Designing a nanobody against a bacterial PhoU domain

The site on this PhoU domain-containing protein is a largely helical surface where hydrophobic side chains lie among acids and amides. A binder has to cover the greasy patches without stranding the polar groups beside them, which lose water as the interface closes. The binder here is a 124-residue nanobody, numbered sequentially along its chain rather than by an antibody scheme.

Target sequence: MKPYIDLPMMADTVQLMLKESLDAFVKEDVAMARKVTKDDQKVDQLLDQIFRELLTYMMQDMRTISRATRVLFISKYLERMADHAVNIAELVIFLVEGKIIRHSKDPQE

Starting binder: QVQLQESGGGLVQAGGSLRLSCAASGRTENLTFMGWFRQAPGKEREFVAAVTLSLGSTYYADSVKGRFTISRDNAKNTVFLQMNSLKPEDTAVYYCAGLLKDRDGGSRTYEIYWGKGTQVTVSS

Predicted structure:
């Protein structure tokens, strides 16, 4: 029951992260990129919660294994999509902040 | 704290090749990106290439795409920049850079660490 609610919430979060990571890349928006990296915590928490709840379900009723396993695969796929969004966001941070030469600590000094 | 050490720079004829290496040491477990920037005399530092240490995705500046290849070792502590078909305009100091993610304080912050640079000179 709980994973039935958590999985759509996870999907919505990942979809927004993908949209925002691409928008941050086009606009060179570091603040938006940082938001994407923070939102990944929600995805990680939902994945952990879904995993534990589905394992409990399967241990209590072996007839649930097939359906619970499919939900776990879907949730893992969503987590991998979030990883791609995070990589894009991190690229934005790397590109934009890498162009800024840091004073006094820059190795060229 | 992460230390980056470049190697492989030098003098090469136009059309030639060089391979740069960058070894990361120290607290490397949170390193998310490694890559290369370069700075020619009188010019601003510019991005050259990067690789993600999680997914292995690669990114290149338009000026080097098709000529340069970034790669990493299996331990993700060393990245390489294979530079082919070198041109005089590739002459610069090449800096290794690493993006470190700090997650231990409960806040996601990022910091860029820099190597000391290695000179690449391409003569005609």
């Amino acid at each position: 029951m709980k994973p039935y609610i958590d999985l759509p919430m996870m999907a919505d979060t990942v979809q927004l992260m993908l949209k925002e990571s691409l928008d941050a890349f086009v606009k060179e928006d570091v603040a938006m990129a940082r938001k994407v990296t923070k939102d990944d915590q929600k995805v990680d928490q939902l994945l952990d919660q879904i995993f534990r709840e589905l394992l409990t379900y399967m241990m209590q009723d072996m007839r649930t294994i097939s359906r619970a396993t499919r939900v776990l695969f879907i949730s893992k796929y969503l987590e991998r999509m979030a990883d791609h969004a995070v990589n894009i966001a991190e690229l934005v941070i790397f590109l934009v902040e890498g162009k800024i030469i840091r004073h006094s600590k820059d190795p060229q000094e | 704290q992460v230390q980056l050490q470049e190697s492989g720079g030098g003098l090469v004829q136009a059309g030639g090749s060089l391979r740069l290496s960058c070894a990361a040491s120290g607290r490397t477990e949170n390193l998310t990106f490694m890559g290369w920037f370069r700075q020619a005399p009188g010019k601003e530092r510019e991005f050259v290439a990067a690789v993600t240490l999680s997914l292995g995705s690669t990114y290149y500046a338009d000026s080097v795409k098709g000529r340069f290849t970034i790669s990493r070792d299996n331990a993700k502590n060393t990245v390489f920049l294979q530079m082919n078909s070198l041109k005089p305009e590739d002459t610069a100091v090449y800096y290794c850079a690493g993006l470190l993610k700090d997650r231990d304080g409960g806040s996601r912050t990022y910091e860029i660490y820099w190597g000391k640079g290695t000179q690449v000179t391409v003569s005609s």

All structures and binding outcomes here are predictions, with no affinity measurements behind them. Each mutant is made from the running best and compared with it.

L55H changes a CDR2 leucine that rests against the target's His84 and Asn87. With L55H, the predicted affinity rises, and this mutant becomes the running best. The histidine only grazes Asn87, and the binder's Thr52 loses contact with that residue. In CDR3, however, the Gly106 backbone gains a hydrogen bond to target Gln41, and Arg108 packs and forms a salt bridge with target Asp40. The benefit may be indirect, since the histidine's own contacts do not explain it.

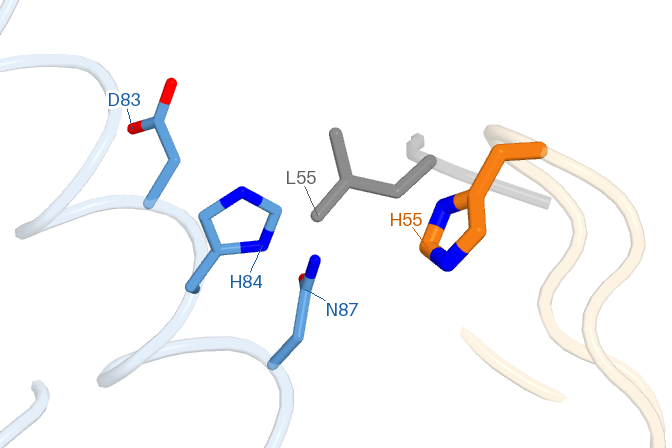
L55H near target Asp83, His84 and Asn87, with the old side chain gray, the new one orange and target residues blue. In every panel, a dashed line is a polar contact in that particular model; the discussion ignores those that don't recur across predictions.

Y110K replaces a CDR3 tyrosine that lies against target Thr37, Glu90 and Ile93 and hydrogen-bonds to Glu90. The predicted effect on binding is negative. The lysine finds no lasting partner, the binder shifts, and the links to target Asp40 and Gln41 disappear. A positive charge near Glu90 apparently cannot stand in for the ring.

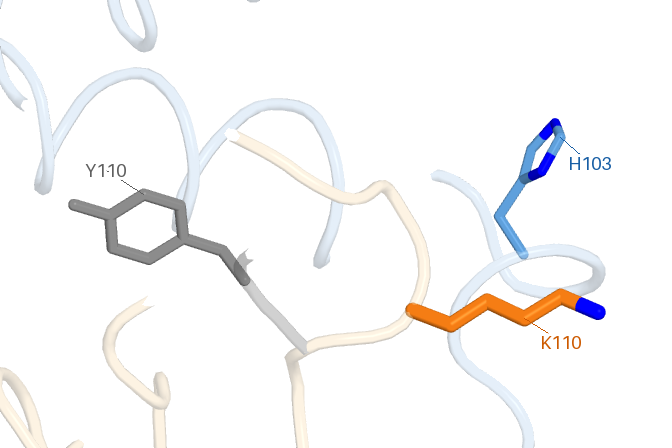
Y110K with target His103, the old binder laid onto the new pose.

G106D puts an acid in place of the CDR3 glycine whose backbone bonds to target Gln41. The mutant is expected to stick about as well as the running best. The aspartate makes no stable contact, so the Gln41 bond seems dispensable.

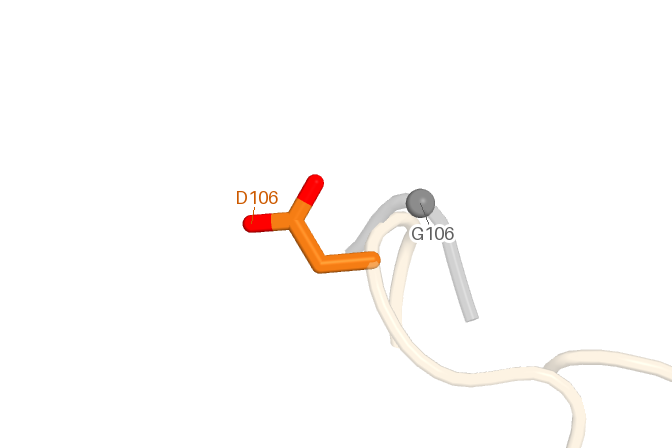
G106D, with no target residue close enough to be drawn.

Y110N swaps the tyrosine on target Thr37, Glu90 and Ile93 for a small amide. The computed affinity falls sharply, and the binder can no longer be placed reliably. Asparagine probably has too little reach and surface to do the ring's job.

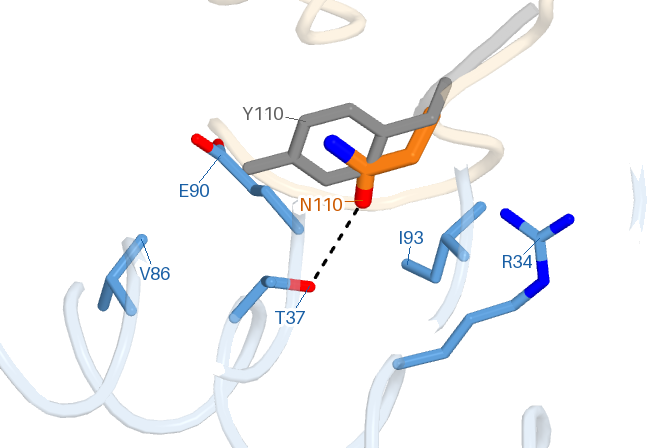
Y110N with target Arg34, Thr37, Val86, Glu90 and Ile93.

A97M enlarges a CDR3 alanine that touches target Phe94. Its modelled effect on binding is strongly negative, and no dependable pose emerges. Methionine suits an aromatic partner chemically, so the likely problem is lack of room.

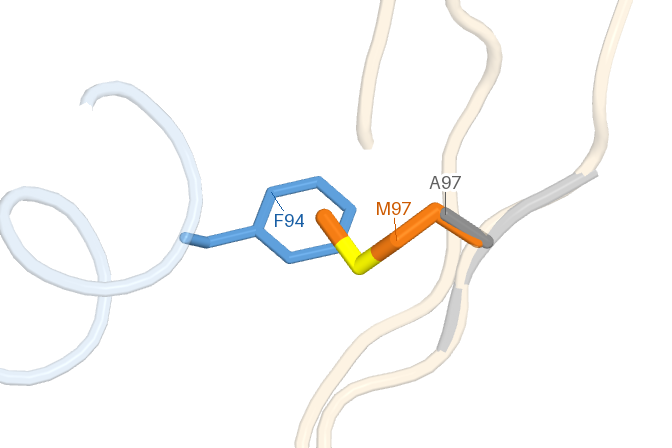
A97M with target Phe94, the mutant laid onto the earlier design's pose.

L99Y alters a CDR3 leucine in contact with target Glu90 and Phe94. This binder is predicted to stick far worse than the running best, and its pose is uncertain. A long, rigid ring may not fit the space that leucine fills.

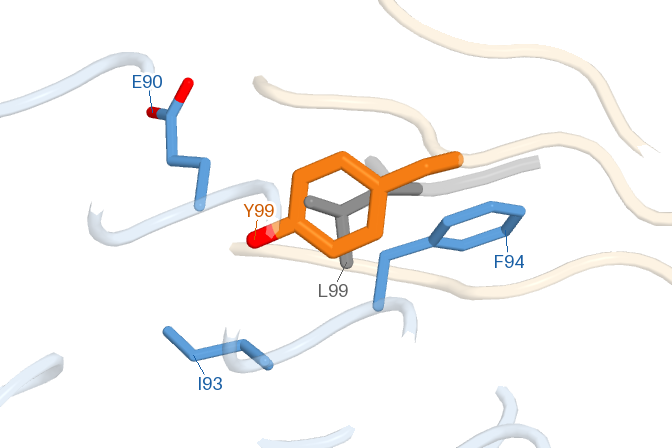
L99Y with target Glu90, Ile93 and Phe94.

Y110D exchanges the tyrosine that bonds to target Glu90 for an acid. The predicted affinity drops steeply, leaving no trustworthy pose. Charge repulsion with Glu90 may contribute, but neutral asparagine also fares badly, so losing the ring could be enough.

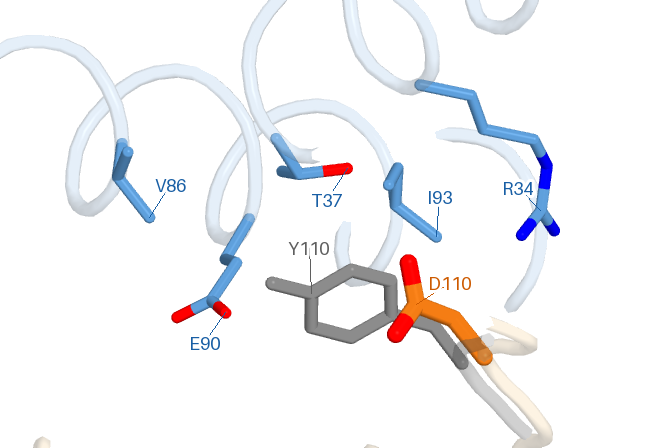
Y110D with target Arg34, Thr37, Val86, Glu90 and Ile93.

G35Y adds a ring at a CDR1 glycine that just brushes target Phe94. The computed effect on binding is severely negative, and the model finds no convincing arrangement. The missing side chain at this glycine probably leaves space that Phe94 needs.

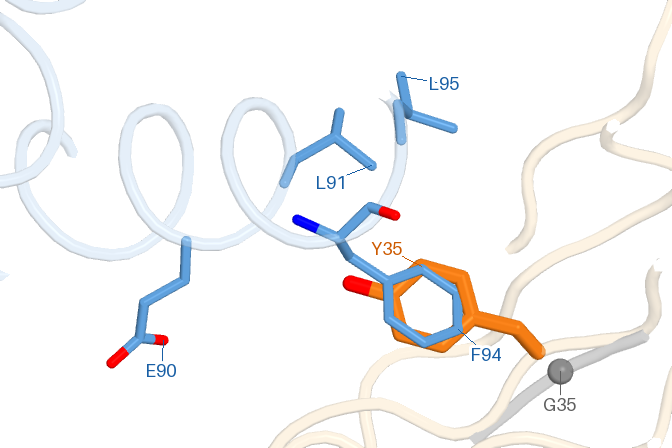
G35Y with target Glu90, Leu91, Phe94 and Leu95, the mutant laid onto the earlier design's pose.

Y59M replaces a CDR2 tyrosine that sits on target Leu91. The mutant is expected to stick worse than the running best. Methionine keeps Leu91 and also reaches target Leu95, so the contacts do not account for the decline.

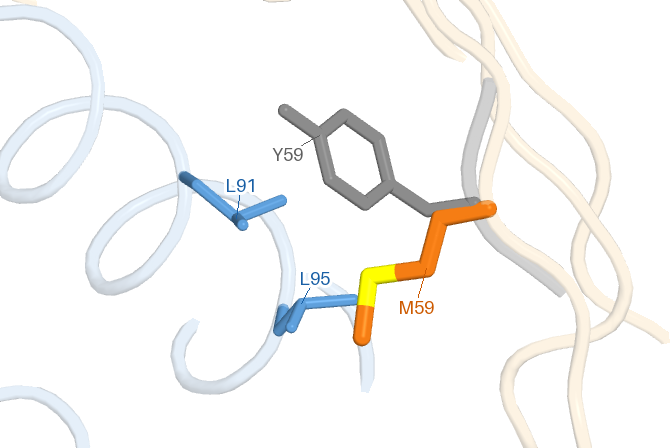
Y59M with target Leu91 and Leu95.

Y110Q puts a longer amide in place of the tyrosine on target Thr37, Glu90 and Ile93. With Y110Q, the modelled affinity falls. Glutamine hydrogen-bonds to target Arg34 and Thr37 and still touches Ile93, but gives up Glu90. Together, the substitutions here suggest that new polar bonds cannot replace tyrosine's combination of a broad ring and a hydroxyl that reaches Glu90.

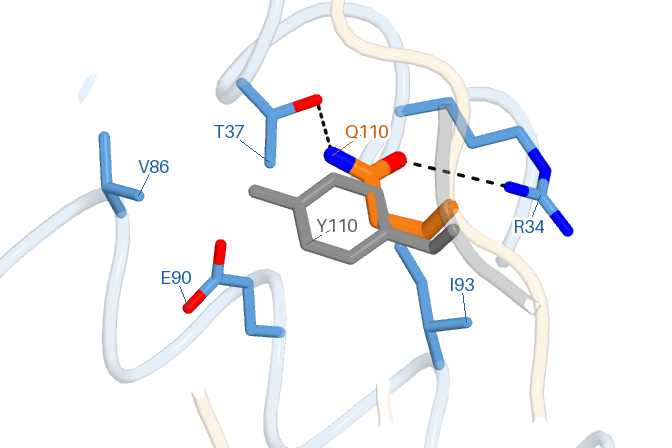
Y110Q with target Arg34, Thr37, Val86, Glu90 and Ile93.

T52S removes a methyl group from a CDR2 threonine that has no steady contact in the running best. The predicted effect on binding is strongly positive, and the change is carried forward with L55H. Serine hydrogen-bonds to target Asn87, as does the binder's Tyr59, while the binder's Phe33 now packs against it. Losing the methyl plausibly lets the hydroxyl turn toward the amide and its neighbors close in.

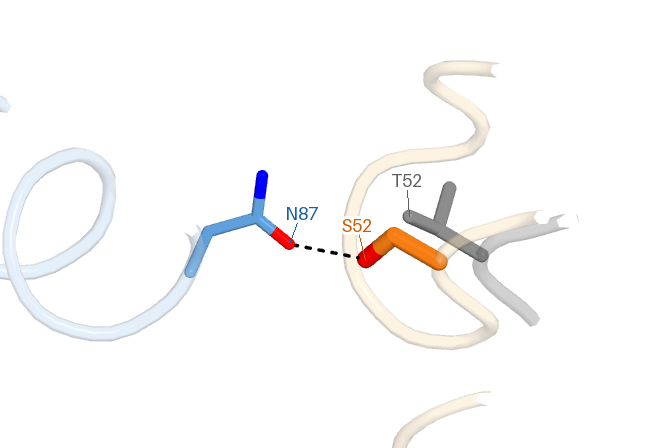
T52S with target Asn87.

F33W enlarges the CDR1 ring that covers target Asn87, Glu90, Leu91 and Phe94. The mutant is predicted to stick better than the running best and takes its place. Tryptophan keeps those contacts and adds hydrogen bonds to the backbone and side chain of Asn87. The binder's His55 also bonds to Asn87, while Tyr59 trades its bond there for packing on target Phe25 and Leu95. Indole likely suits this boundary between polar and greasy surface because it offers both a broad face and an NH donor.

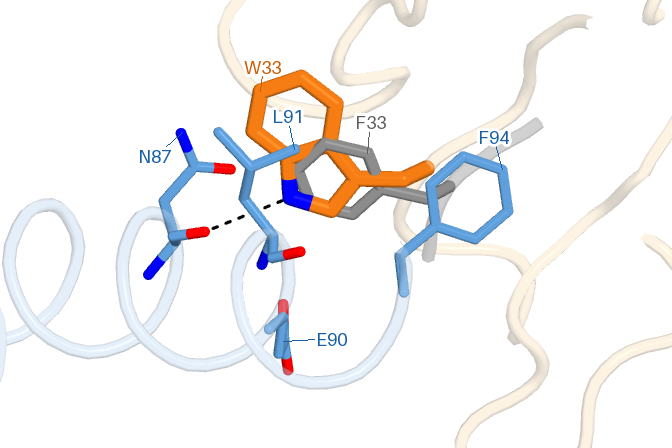
F33W with target Asn87, Glu90, Leu91 and Phe94.

R108Q neutralizes the CDR3 arginine paired with target Asp40. The computed affinity stays about where it was. Glutamine bonds to the backbone of target Thr37 instead, which may offset the lost salt bridge, unless that bridge was worth little anyway.

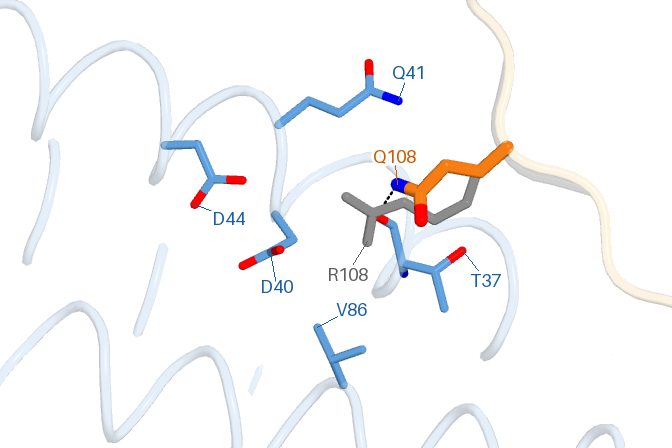
R108Q with target Thr37, Asp40, Gln41 and Asp44.

S54T adds a methyl to a CDR2 serine at the fringe of target Asn87. The predicted effect on binding is neutral. Threonine gains a hydrogen bond to Asn87 while the binder's Trp33 loses its bond to that side chain, perhaps an even exchange.

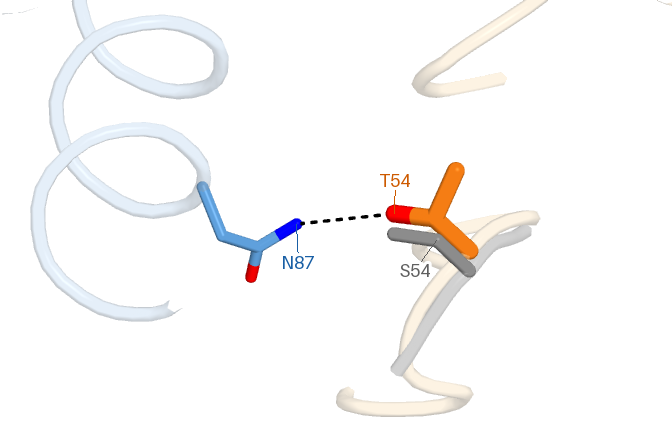
S54T with target Asn87.

Y59V shrinks the tyrosine that now spans target Phe25, Leu91 and Leu95. This binder is expected to stick about as well as the running best. Valine keeps only Leu91, and the salt bridge from binder Lys101 to target Glu90 also disappears. The contacts do not explain why valine is tolerated when methionine was not, though the two were tested in different backgrounds.

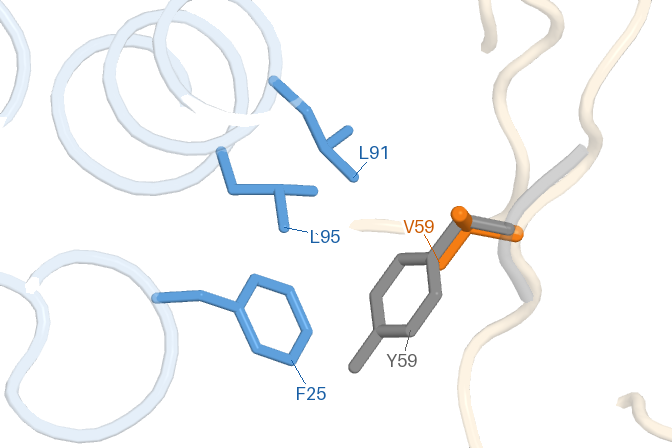
Y59V with target Phe25, Leu91 and Leu95.

I112H replaces a CDR3 isoleucine lying on target Phe94 and Glu97. The modelled affinity is essentially unchanged. Histidine extends the packing to target Ile93 and Gly98 and bonds to the backbone of Phe94 and Gly98. The cost of taking a polar ring out of water may cancel these gains.

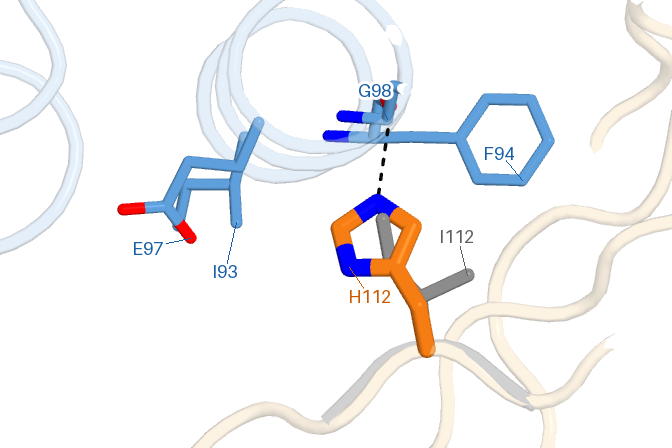
I112H with target Ile93, Phe94, Glu97 and Gly98.

R108M substitutes a hydrophobic chain for the arginine that pairs with target Asp40. The computed effect on binding is neutral. Methionine merely skims target Gln41, with no replacement bond, which suggests that the salt bridge contributes little.

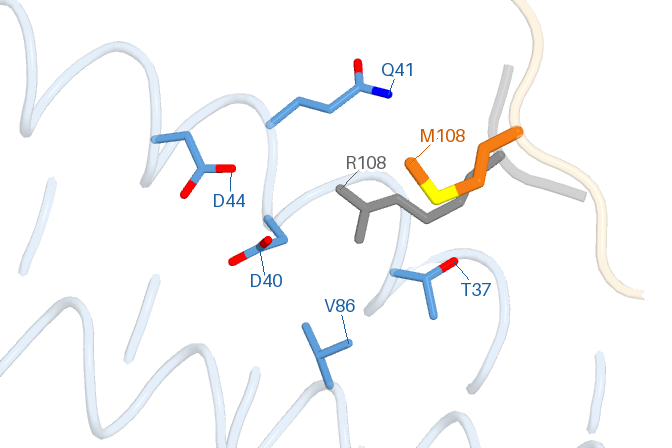
R108M with target Thr37, Asp40, Gln41 and Asp44.

T32V swaps a hydroxyl for a methyl in a CDR1 threonine that leans on target Glu90. The mutant is predicted to stick about as well as the running best. Valine keeps the contact, so shape probably matters more here than polarity.

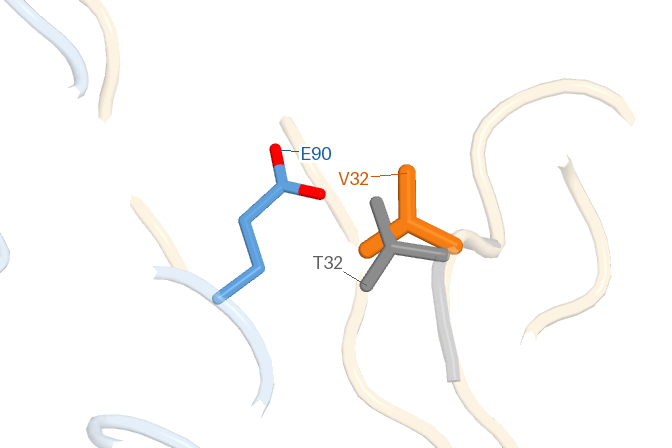
T32V with target Glu90.

The best design overall is L55H+T52S+F33W. It has a confidently modelled interface and is predicted to bind far better than the starting nanobody.

Final binder: QVQLQESGGGLVQAGGSLRLSCAASGRTENLTWMGWFRQAPGKEREFVAAVSLSHGSTYYADSVKGRFTISRDNAKNTVFLQMNSLKPEDTAVYYCAGLLKDRDGGSRTYEIYWGKGTQVTVSS

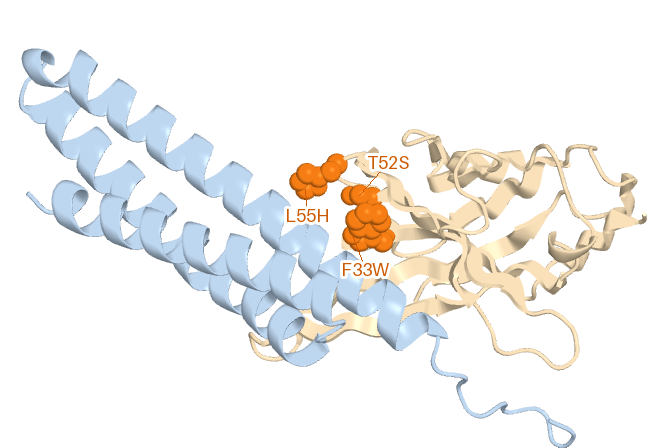
The whole final complex, with the target pale blue, the binder pale orange and the side chains that differ from the start as orange spheres.

The predictions favor a snug hydrophobic cradle for target Phe94, with polar partners for nearby Asn87 and Glu90. On the binder, Gly35 and Ala97 are best left small and Leu99 aliphatic, while framework residues Phe37, Phe47 and Trp114 cover the target from Phe94 to Gly98. Around target Asn87, the preferred set is a small hydroxyl at binder position 52, an indole at 33 and histidine at 55. Across target Thr37, Glu90 and Ile93, binder Tyr110 outperforms every replacement tried.

Binder positions 32, 54, 106, 108 and 112 accept the changes tested without predicted gain, and position 59 gives mixed results. The main things to avoid are extra bulk at binder positions 35, 97 and 99 beside target Phe94, and trading the Tyr110 ring for a charged or amide side chain.